Engineer: The target is a DUF3562 domain-containing protein from Microbacterium, and the site spans helices and the loop between them. Our binder is a nanobody, numbered sequentially along its chain.

The target sequence is: MTHDNSDDGDALEQVVVRLTGRFPDLAVDTVRTTVTEVYASFADAHVRDFLPVLVENEAKKQLKSLAR

The starting nanobody is: QVQLVESGGGLVQAGGSLRLSCAASGNIEDVLYMGWYRQTPGSQRELVATIIFIDDDTAGNTNYVDSVKGRFTISGDNAKNTVYLQMSSLKPEDTAVYYCNLGARLRGGRRPYDYWGQGTQVTVSS

The two are predicted to dock like this:
Amino acid sequence: MTHDNSDDGDALEQVVVRLTGRFPDLAVDTVRTTVTEVYASFADAHVRDFLPVLVENEAKKQLKSLAR
Amino acid sequence: QVQLVESGGGLVQAGGSLRLSCAASGNIEDVLYMGWYRQTPGSQRELVATIIFIDDDTAGNTNYVDSVKGRFTISGDNAKNTVYLQMSSLKPEDTAVYYCNLGARLRGGRRPYDYWGQGTQVTVSS
């Protein structure tokens, strides 16, 4: 879900697109839910400039488990 | 509980080199990233470098603030929960307190948190 004024929202959607391509057997909604939940898990993180990279890496690990 | 211990700071002449180390210990389940920030009096703590430990990738993913690219190198030893910052071609502008940062999930925890060291002073004389 994109935010009206947030660069995070645009970056997170790009993460969903890339991970959907990497996990073609998973539904897009499953990928999006995973990315959104991972993003929320970094709520108290101070590493904001690189948050999309962190989210992508962690979401990828979780999606690997689901694809098995 | 998590403890971060920085070392390697000190006084050095401009053009010189220093190597910072930071070892994390405690009840850690998963280390997601480590990094270095720096701060001068009256300013916000600013990112210097970060390394993200990517599953199945031995090199990791590194990022640097533009002002240190080509001069500083971050590396990590994930098996030891340790991060290093090799600083070369040091400038007076690099003078700051350098803080180690850890993004980690504790055993029994579901979400990661940021943890910080106490800081180590780096002073670069002109």

Analyst: The structures and the changes in binding all come from computation, with no measurement to confirm them. The starting nanobody cannot be placed on the target with confidence.

Engineer: Does the design with Y33F in CDR1, I52L and F53L in CDR2, and R111Q in CDR3 lose affinity?

Analyst: No, predicted affinity is roughly preserved. These edits remove a hydroxyl, reshape hydrophobic side chains and drop a positive charge, but no reliable pose emerges. The starting sequence remains the working design, on which further edits are made.

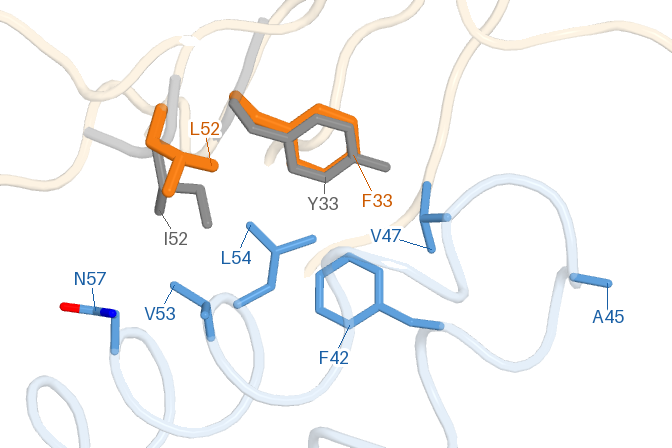
Y33F and I52L are shown with target Phe42, Val47 and Leu54, with old side chains gray, new ones orange and target residues blue. Here and below, any dashes link polar atoms that lie close in one sampled model; the description keeps to bonds found in a majority of the models.

Engineer: What happens to binding with L32Y, Y33R, T50S and I54L?

Analyst: It probably stays level. CDR1 has its tyrosine shifted and gains a positive charge, while the other edits are conservative. Placement is still uncertain, and nothing is kept.

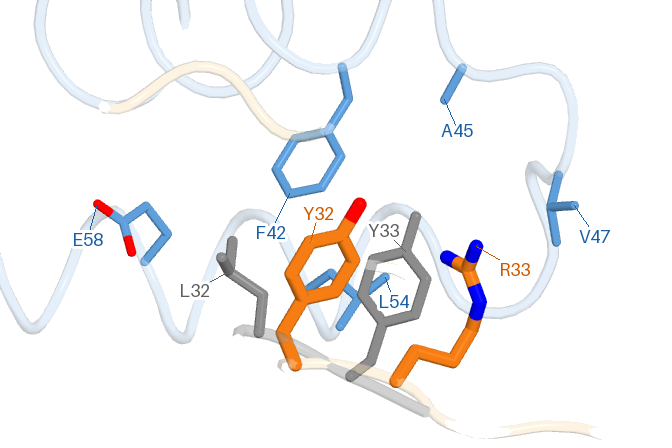
Y33R and L32Y are shown with target Phe42, Val47, Leu54 and Glu58.

Engineer: Explain briefly how I52L, I54H, R105S and D114N change binding.

Analyst: They erode predicted binding and are dropped. CDR2 becomes more polar and CDR3 loses charges of both signs, but without a trustworthy pose, no contact explains the decline.

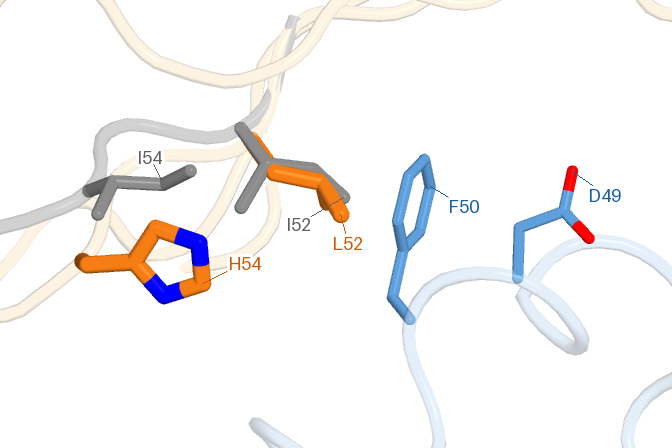
I52L and I54H are shown with target Asp49 and Phe50, the old binder overlaid on the new pose.

Engineer: How would you characterise the impact of D55W, Y113K and D114Y on the bound state?

Analyst: It is essentially unaltered in the prediction. Trading acids for aromatics and a tyrosine for lysine leaves the pose unresolved, so the working design stands.

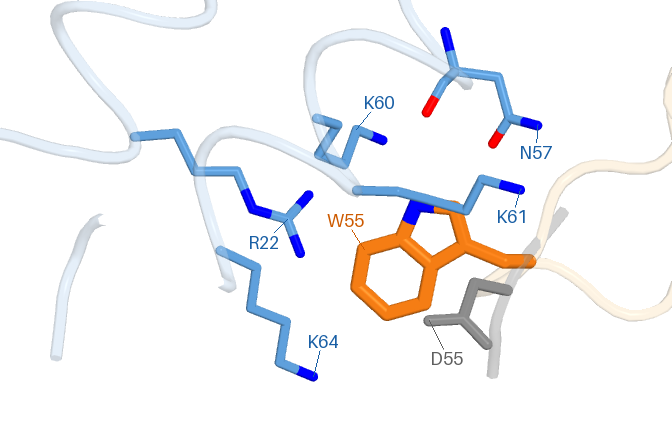
D55W is shown with target Asn57, Lys60, Lys61 and Lys64.

Engineer: Would D30S, L32N, I54N and D114E be a step backward?

Analyst: No, a large predicted step forward, and this becomes the working design. A defined pose now appears. In CDR1, Ser30 hydrogen-bonds to target Glu58 and Lys61, while Asn32 rests against target Phe42 and also hydrogen-bonds to Glu58. Neutral donors plausibly suit that carboxylate better than an acid and a leucine do.

In CDR3, Glu114 lies against target Ala45 and His46, hydrogen-bonding to the histidine's backbone and side chain, perhaps helped by its longer reach. Binder Asn54 only grazes target Asn57 and Lys61. The edits arrive together, so none earns the credit alone.

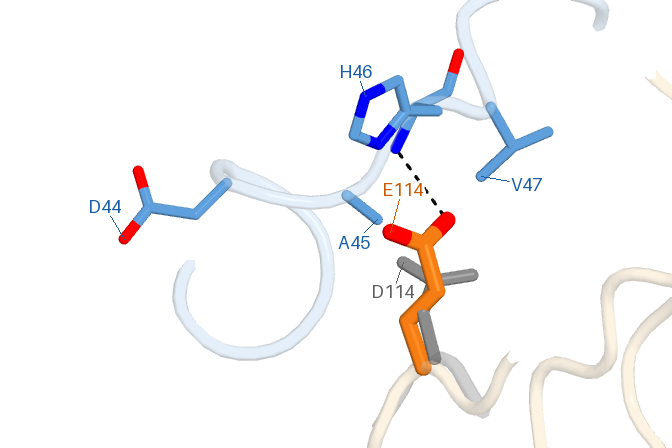
D114E is shown with target Ala45 and His46, the old binder overlaid on the new pose.

Engineer: Does adding F53S and P112G cost affinity?

Analyst: Yes, much of the predicted affinity is lost, along with the defined pose. Binder Pro112 normally sits against target Ser41, Phe42 and Glu58, and Phe53 hydrogen-bonds through its backbone to target Asn57. Glycine removes proline's packing surface and may loosen CDR3, though F53S could contribute. Neither is kept.

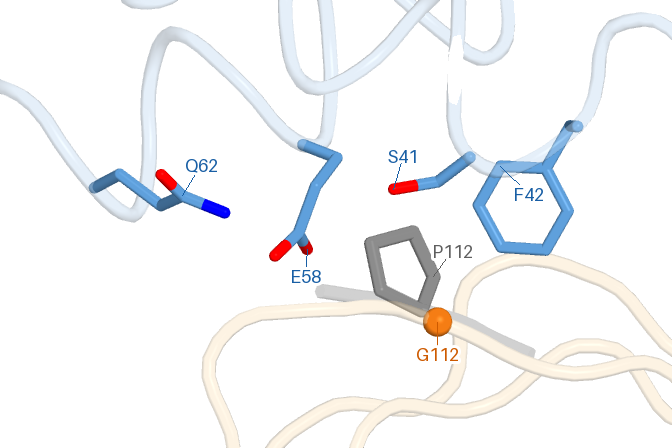
P112G is shown with target Ser41, Phe42 and Glu58.

Engineer: What happens when the binder carries Y33L and I52M?

Analyst: Binding probably deteriorates sharply, so both are discarded. In the working design, Tyr33 covers target Phe42, Val47 and Leu54, and Ile52 meets target Phe50 and Leu54. The replacements are hydrophobic too, yet the pose becomes uncertain, suggesting that this patch needs a matching shape.

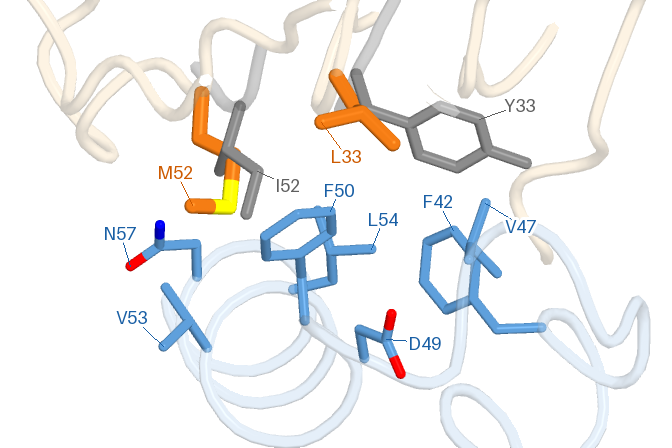
I52M and Y33L are shown with target Phe42, Val47, Phe50 and Leu54.

Engineer: How do Y33G and D55L change binding?

Analyst: They severely erode predicted binding, leaving no dependable pose. Glycine takes the ring off the hydrophobic patch. Binder Asp55 ordinarily lies along target Asn57, Lys60 and Lys61, forming a salt bridge to Lys60 that leucine cannot make. Either loss could matter, and both edits are dropped.

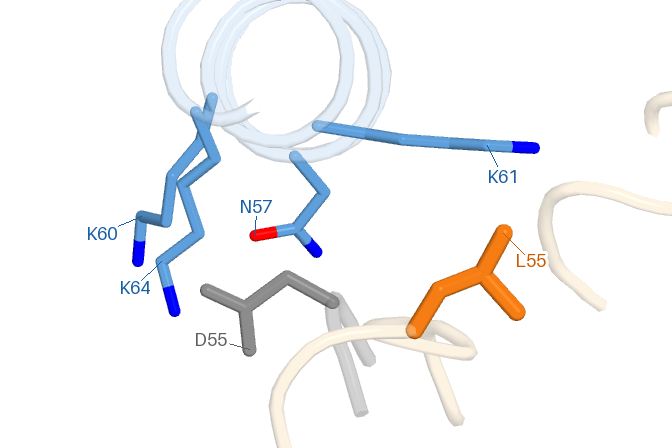
D55L is shown with target Asn57, Lys60 and Lys61.

Engineer: What is the impact of D55T and R110K on the bound state?

Analyst: The modelled complex is destabilised, so neither stays. Binder Lys110 retains arginine's backbone hydrogen bond to target Gln62. Thr55, however, only brushes target Asn57, giving up the Lys60 salt bridge and the packing against the lysines. Losing an acid beside that positive patch seems the likelier cause.

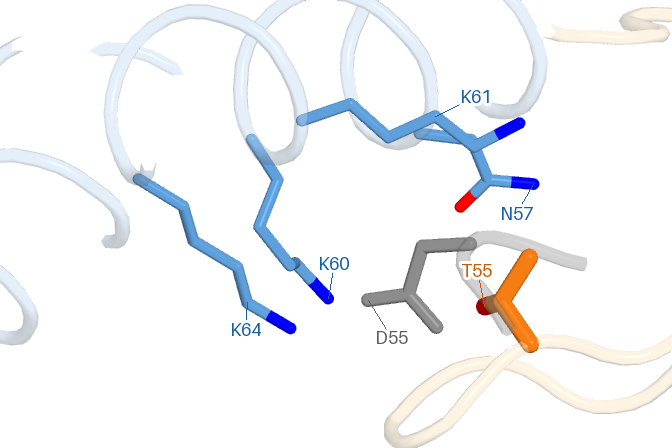
D55T is shown with target Asn57, Lys60 and Lys61.

Engineer: Would Y33G with D55M set the binder back?

Analyst: Yes, predicted binding worsens greatly, and the nanobody can no longer be placed reliably. Methionine is flexible but has no charge to pair with target Lys60, and glycine cannot cover target Phe42, Val47 and Leu54. The effects cannot be separated, and the working design is unchanged.

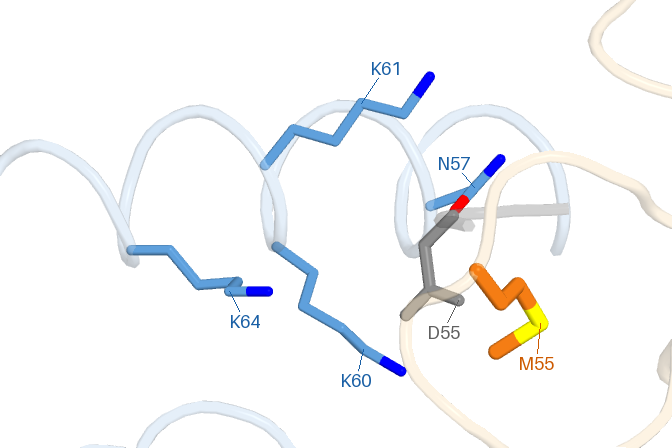
D55M is shown with target Asn57, Lys60 and Lys61.

Engineer: Does the V31I, G109S and R111L design lose affinity?

Analyst: No, it gains predicted affinity and becomes the working design. In CDR3, Arg111's hydrogen bond to target Ser41 gives way to Leu111 packing against Glu37, Val38 and Ser41. Binder Pro112 trades its packing on Ser41 for a backbone hydrogen bond, framework Leu47 reaches target Phe50, and binder Glu114 loses its packing against target His46.

Binder Ile31 only skims target Lys61, as valine does, and position 109 makes no lasting contact either way. Leucine's fit against the helix is therefore the most plausible explanation, though it is not isolated.

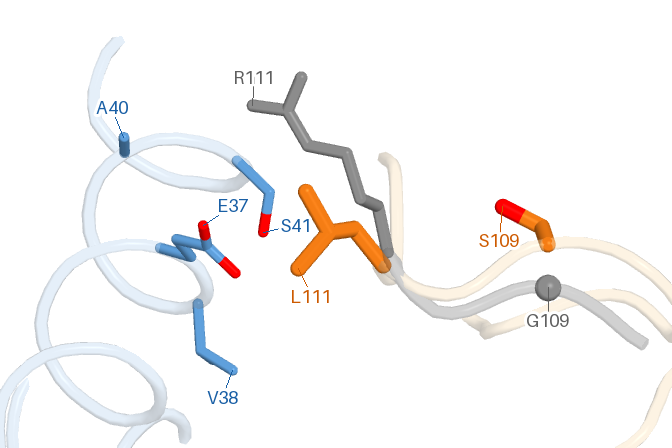
R111L and G109S are shown with target Glu37, Val38 and Ser41.

Engineer: What happens to binding with Y33L, F53L, N54S and L111G?

Analyst: It probably deteriorates a great deal, and none is kept. Binder Leu33 reaches target Val47 but misses Phe42 and Leu54. Gly111 gives up leucine's packing on the helix, and neighbouring Arg110 loses its backbone bond to target Gln62. Positions 53 and 54 keep their contacts, which points toward the smaller side chains at 33 and 111.

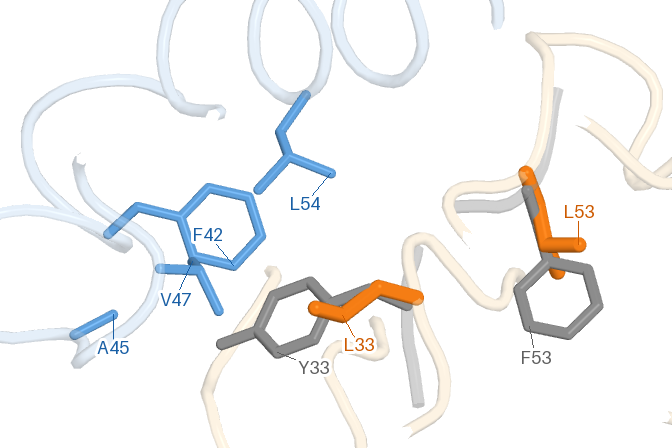
Y33L and F53L are shown with target Phe42, Val47 and Leu54.

Engineer: Explain how E29L and Y113S change binding.

Analyst: They leave predicted binding about as it is, and are not adopted. Position 29 in CDR1 has no stable target contact before or after. Tyr113 in CDR3 only grazes target Ser41 and Phe42, so serine forfeits little, although binder Pro112 loses its backbone bond to Ser41.

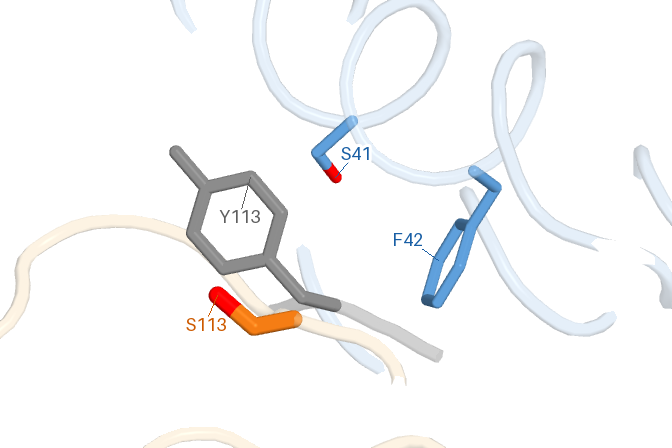
Y113S is shown with target Ser41 and Phe42.

Engineer: How would you characterise the bound state with E29L, S30D, N54L and D57G?

Analyst: It is predicted to be destabilised, so the working design stands. Binder Asp30 gains a salt bridge to target Lys61 but brings negative charge close to Glu58, which may outweigh that gain. Binder Arg105 also stops packing against Glu58. In CDR2, Gly57 gives up aspartate's salt bridge to Lys61, while Leu54 hardly meets the target. Leu29 stays unengaged.

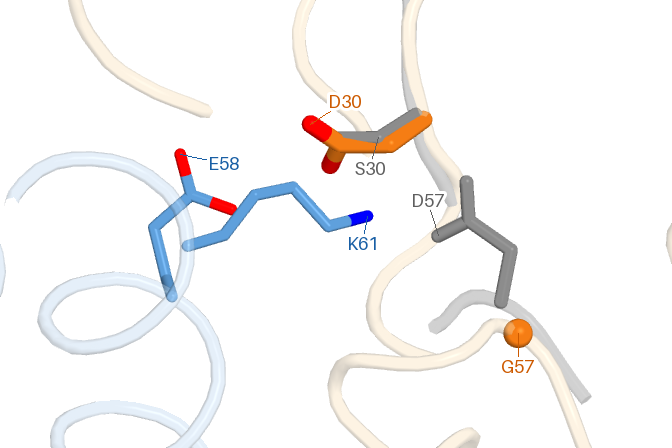
S30D and D57G are shown with target Glu58 and Lys61.

Engineer: Would S30D, N54I, S109G and L111R be a step backward?

Analyst: Yes, predicted binding worsens greatly, and these reversions are dropped. Binder Asp30 again sits near the like-charged target Glu58, and Arg111 packs against Ser41 without leucine's hold on Glu37 and Val38. Binder Ile54 gains contact with target Val53, but apparently that does not compensate.

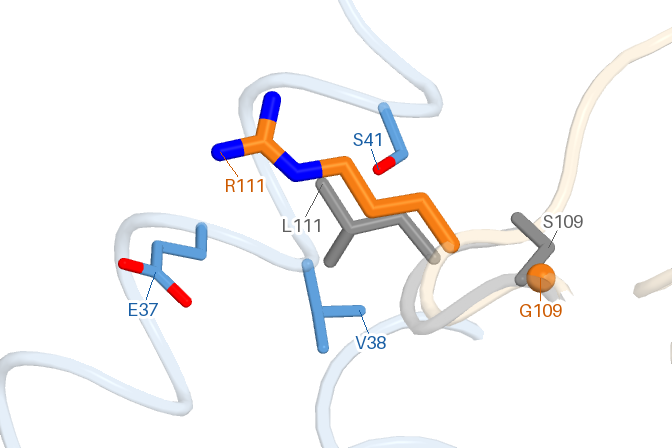
L111R and S109G are shown with target Glu37, Val38 and Ser41.

Engineer: Does pairing D57G with Y113S lose affinity?

Analyst: No, predicted affinity rises, making this the working design. Neither new residue holds a steady target contact, and binder Asp57's salt bridge to target Lys61 disappears. Elsewhere, framework Asn61 replaces Leu47 against target Phe50, framework Asn63 hydrogen-bonds to target Asp49, and Glu114 regains its packing on target His46. Binder Leu111 and Pro112 lose contacts with target Ser41.

Glycine may let CDR2 settle differently, but the local contacts do not explain the gain, and each edit also occurs in a design that fails to improve.

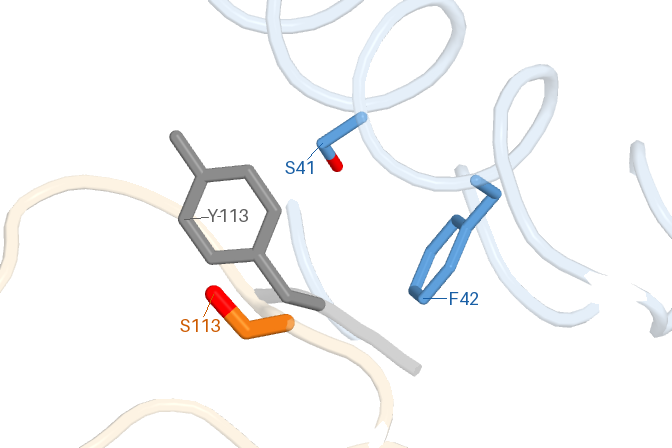
Y113S is shown with target Ser41 and Phe42.

Engineer: What happens when the binder carries F53Y and R110S?

Analyst: Binding probably deteriorates, so neither is kept. Both positions retain their backbone hydrogen bonds, to target Asn57 and Gln62 respectively. Serine, though, cannot make the salt bridge that Arg110 now forms with target Glu37. That may explain the decline, alongside shifts that include binder Ser30 losing its bond to target Glu58.

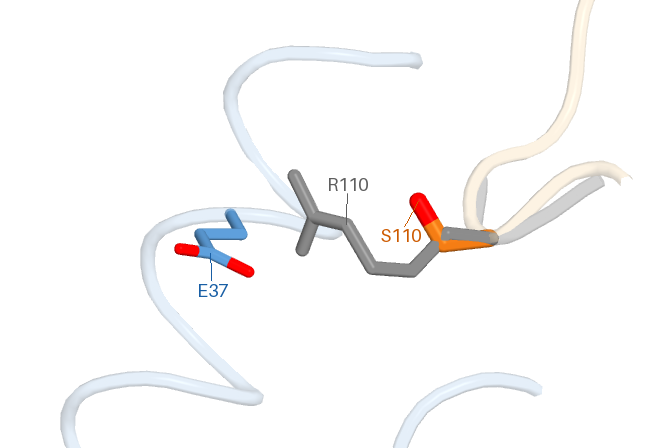
R110S is shown with target Glu37.

Engineer: Briefly, how do F53L and P112D change binding?

Analyst: They erode predicted binding severely and are discarded. Binder Leu53 keeps the backbone bond to target Asn57. Asp112 still meets target Phe42 and Glu58 and adds a hydrogen bond to Ser41, but puts a carboxylate beside Glu58. Repulsion and the loss of proline's rigidity are plausible causes. Framework contacts with target Asp49 and Phe50 are also lost.

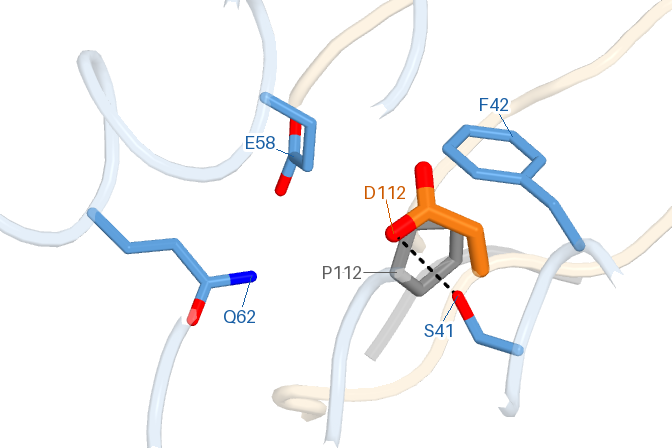
P112D is shown with target Ser41, Phe42 and Glu58.

Engineer: What impact do S30D and L111R have on the bound state?

Analyst: It is strongly destabilised in the prediction, and neither is adopted. Binder Asp30 exchanges serine's hydrogen bond to target Glu58 for likely repulsion, despite bridging to Lys61. Arg111 only brushes target Glu37 and Ser41, whereas leucine packs against Glu37 and Val38. Binder Phe53 also loses its backbone bond to target Asn57.

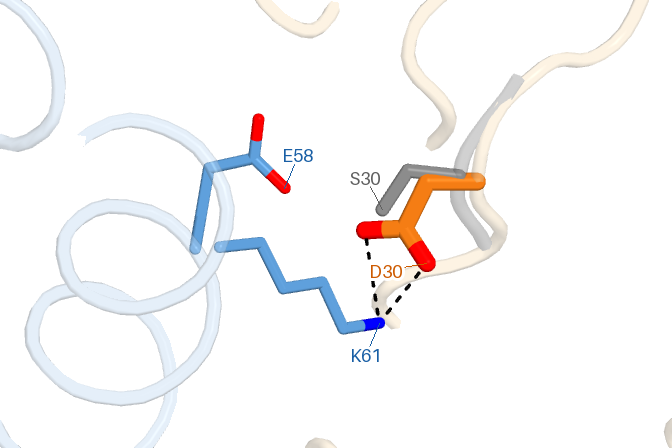
S30D is shown with target Glu58 and Lys61.

Engineer: Which design is best overall?

Analyst: The one carrying D30S, V31I, L32N, I54N, D57G, G109S, R111L, Y113S and D114E. It is predicted to bind far better than the start, with moderate confidence in its interface.

Its sequence is: QVQLVESGGGLVQAGGSLRLSCAASGNIESINYMGWYRQTPGSQRELVATIIFNDDGTAGNTNYVDSVKGRFTISGDNAKNTVYLQMSSLKPEDTAVYYCNLGARLRGSRLPSEYWGQGTQVTVSS

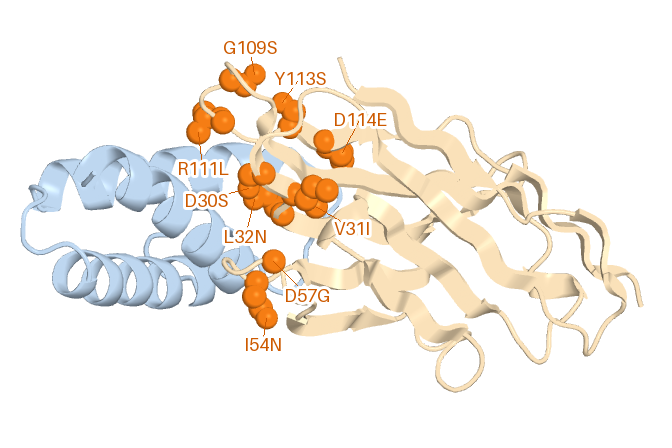
The whole final complex is shown with the target pale blue, the binder pale orange and side chains that differ from the start as orange spheres.

Engineer: What does this target want from a binder?

Analyst: Since the edits come in groups, preferences at single positions are inferences. The predictions favor a shaped hydrophobic centre, with binder Tyr33 and Ile52 covering target Phe42, Val47, Phe50 and Leu54. Alongside it, they favor nonpolar Leu111 against target Glu37 and Val38, and rigid Pro112 against target Phe42 and Glu58.

Around that centre, they favor complementary polar groups. Target Glu58 takes the neutral donors Ser30 and Asn32 and the positive Arg105. Binder Asp55 pairs with target Lys60 and Lys64, Arg110 with target Glu37, and Glu114 with target His46. The framework adds Tyr37 and Trp116 against that histidine, and Asn61 and Asn63 at target Phe50 and Asp49.

They disfavor acids at binder positions 30 and 112, smaller side chains at 33, arginine or glycine at 111, and removing the charge at 55 or 110.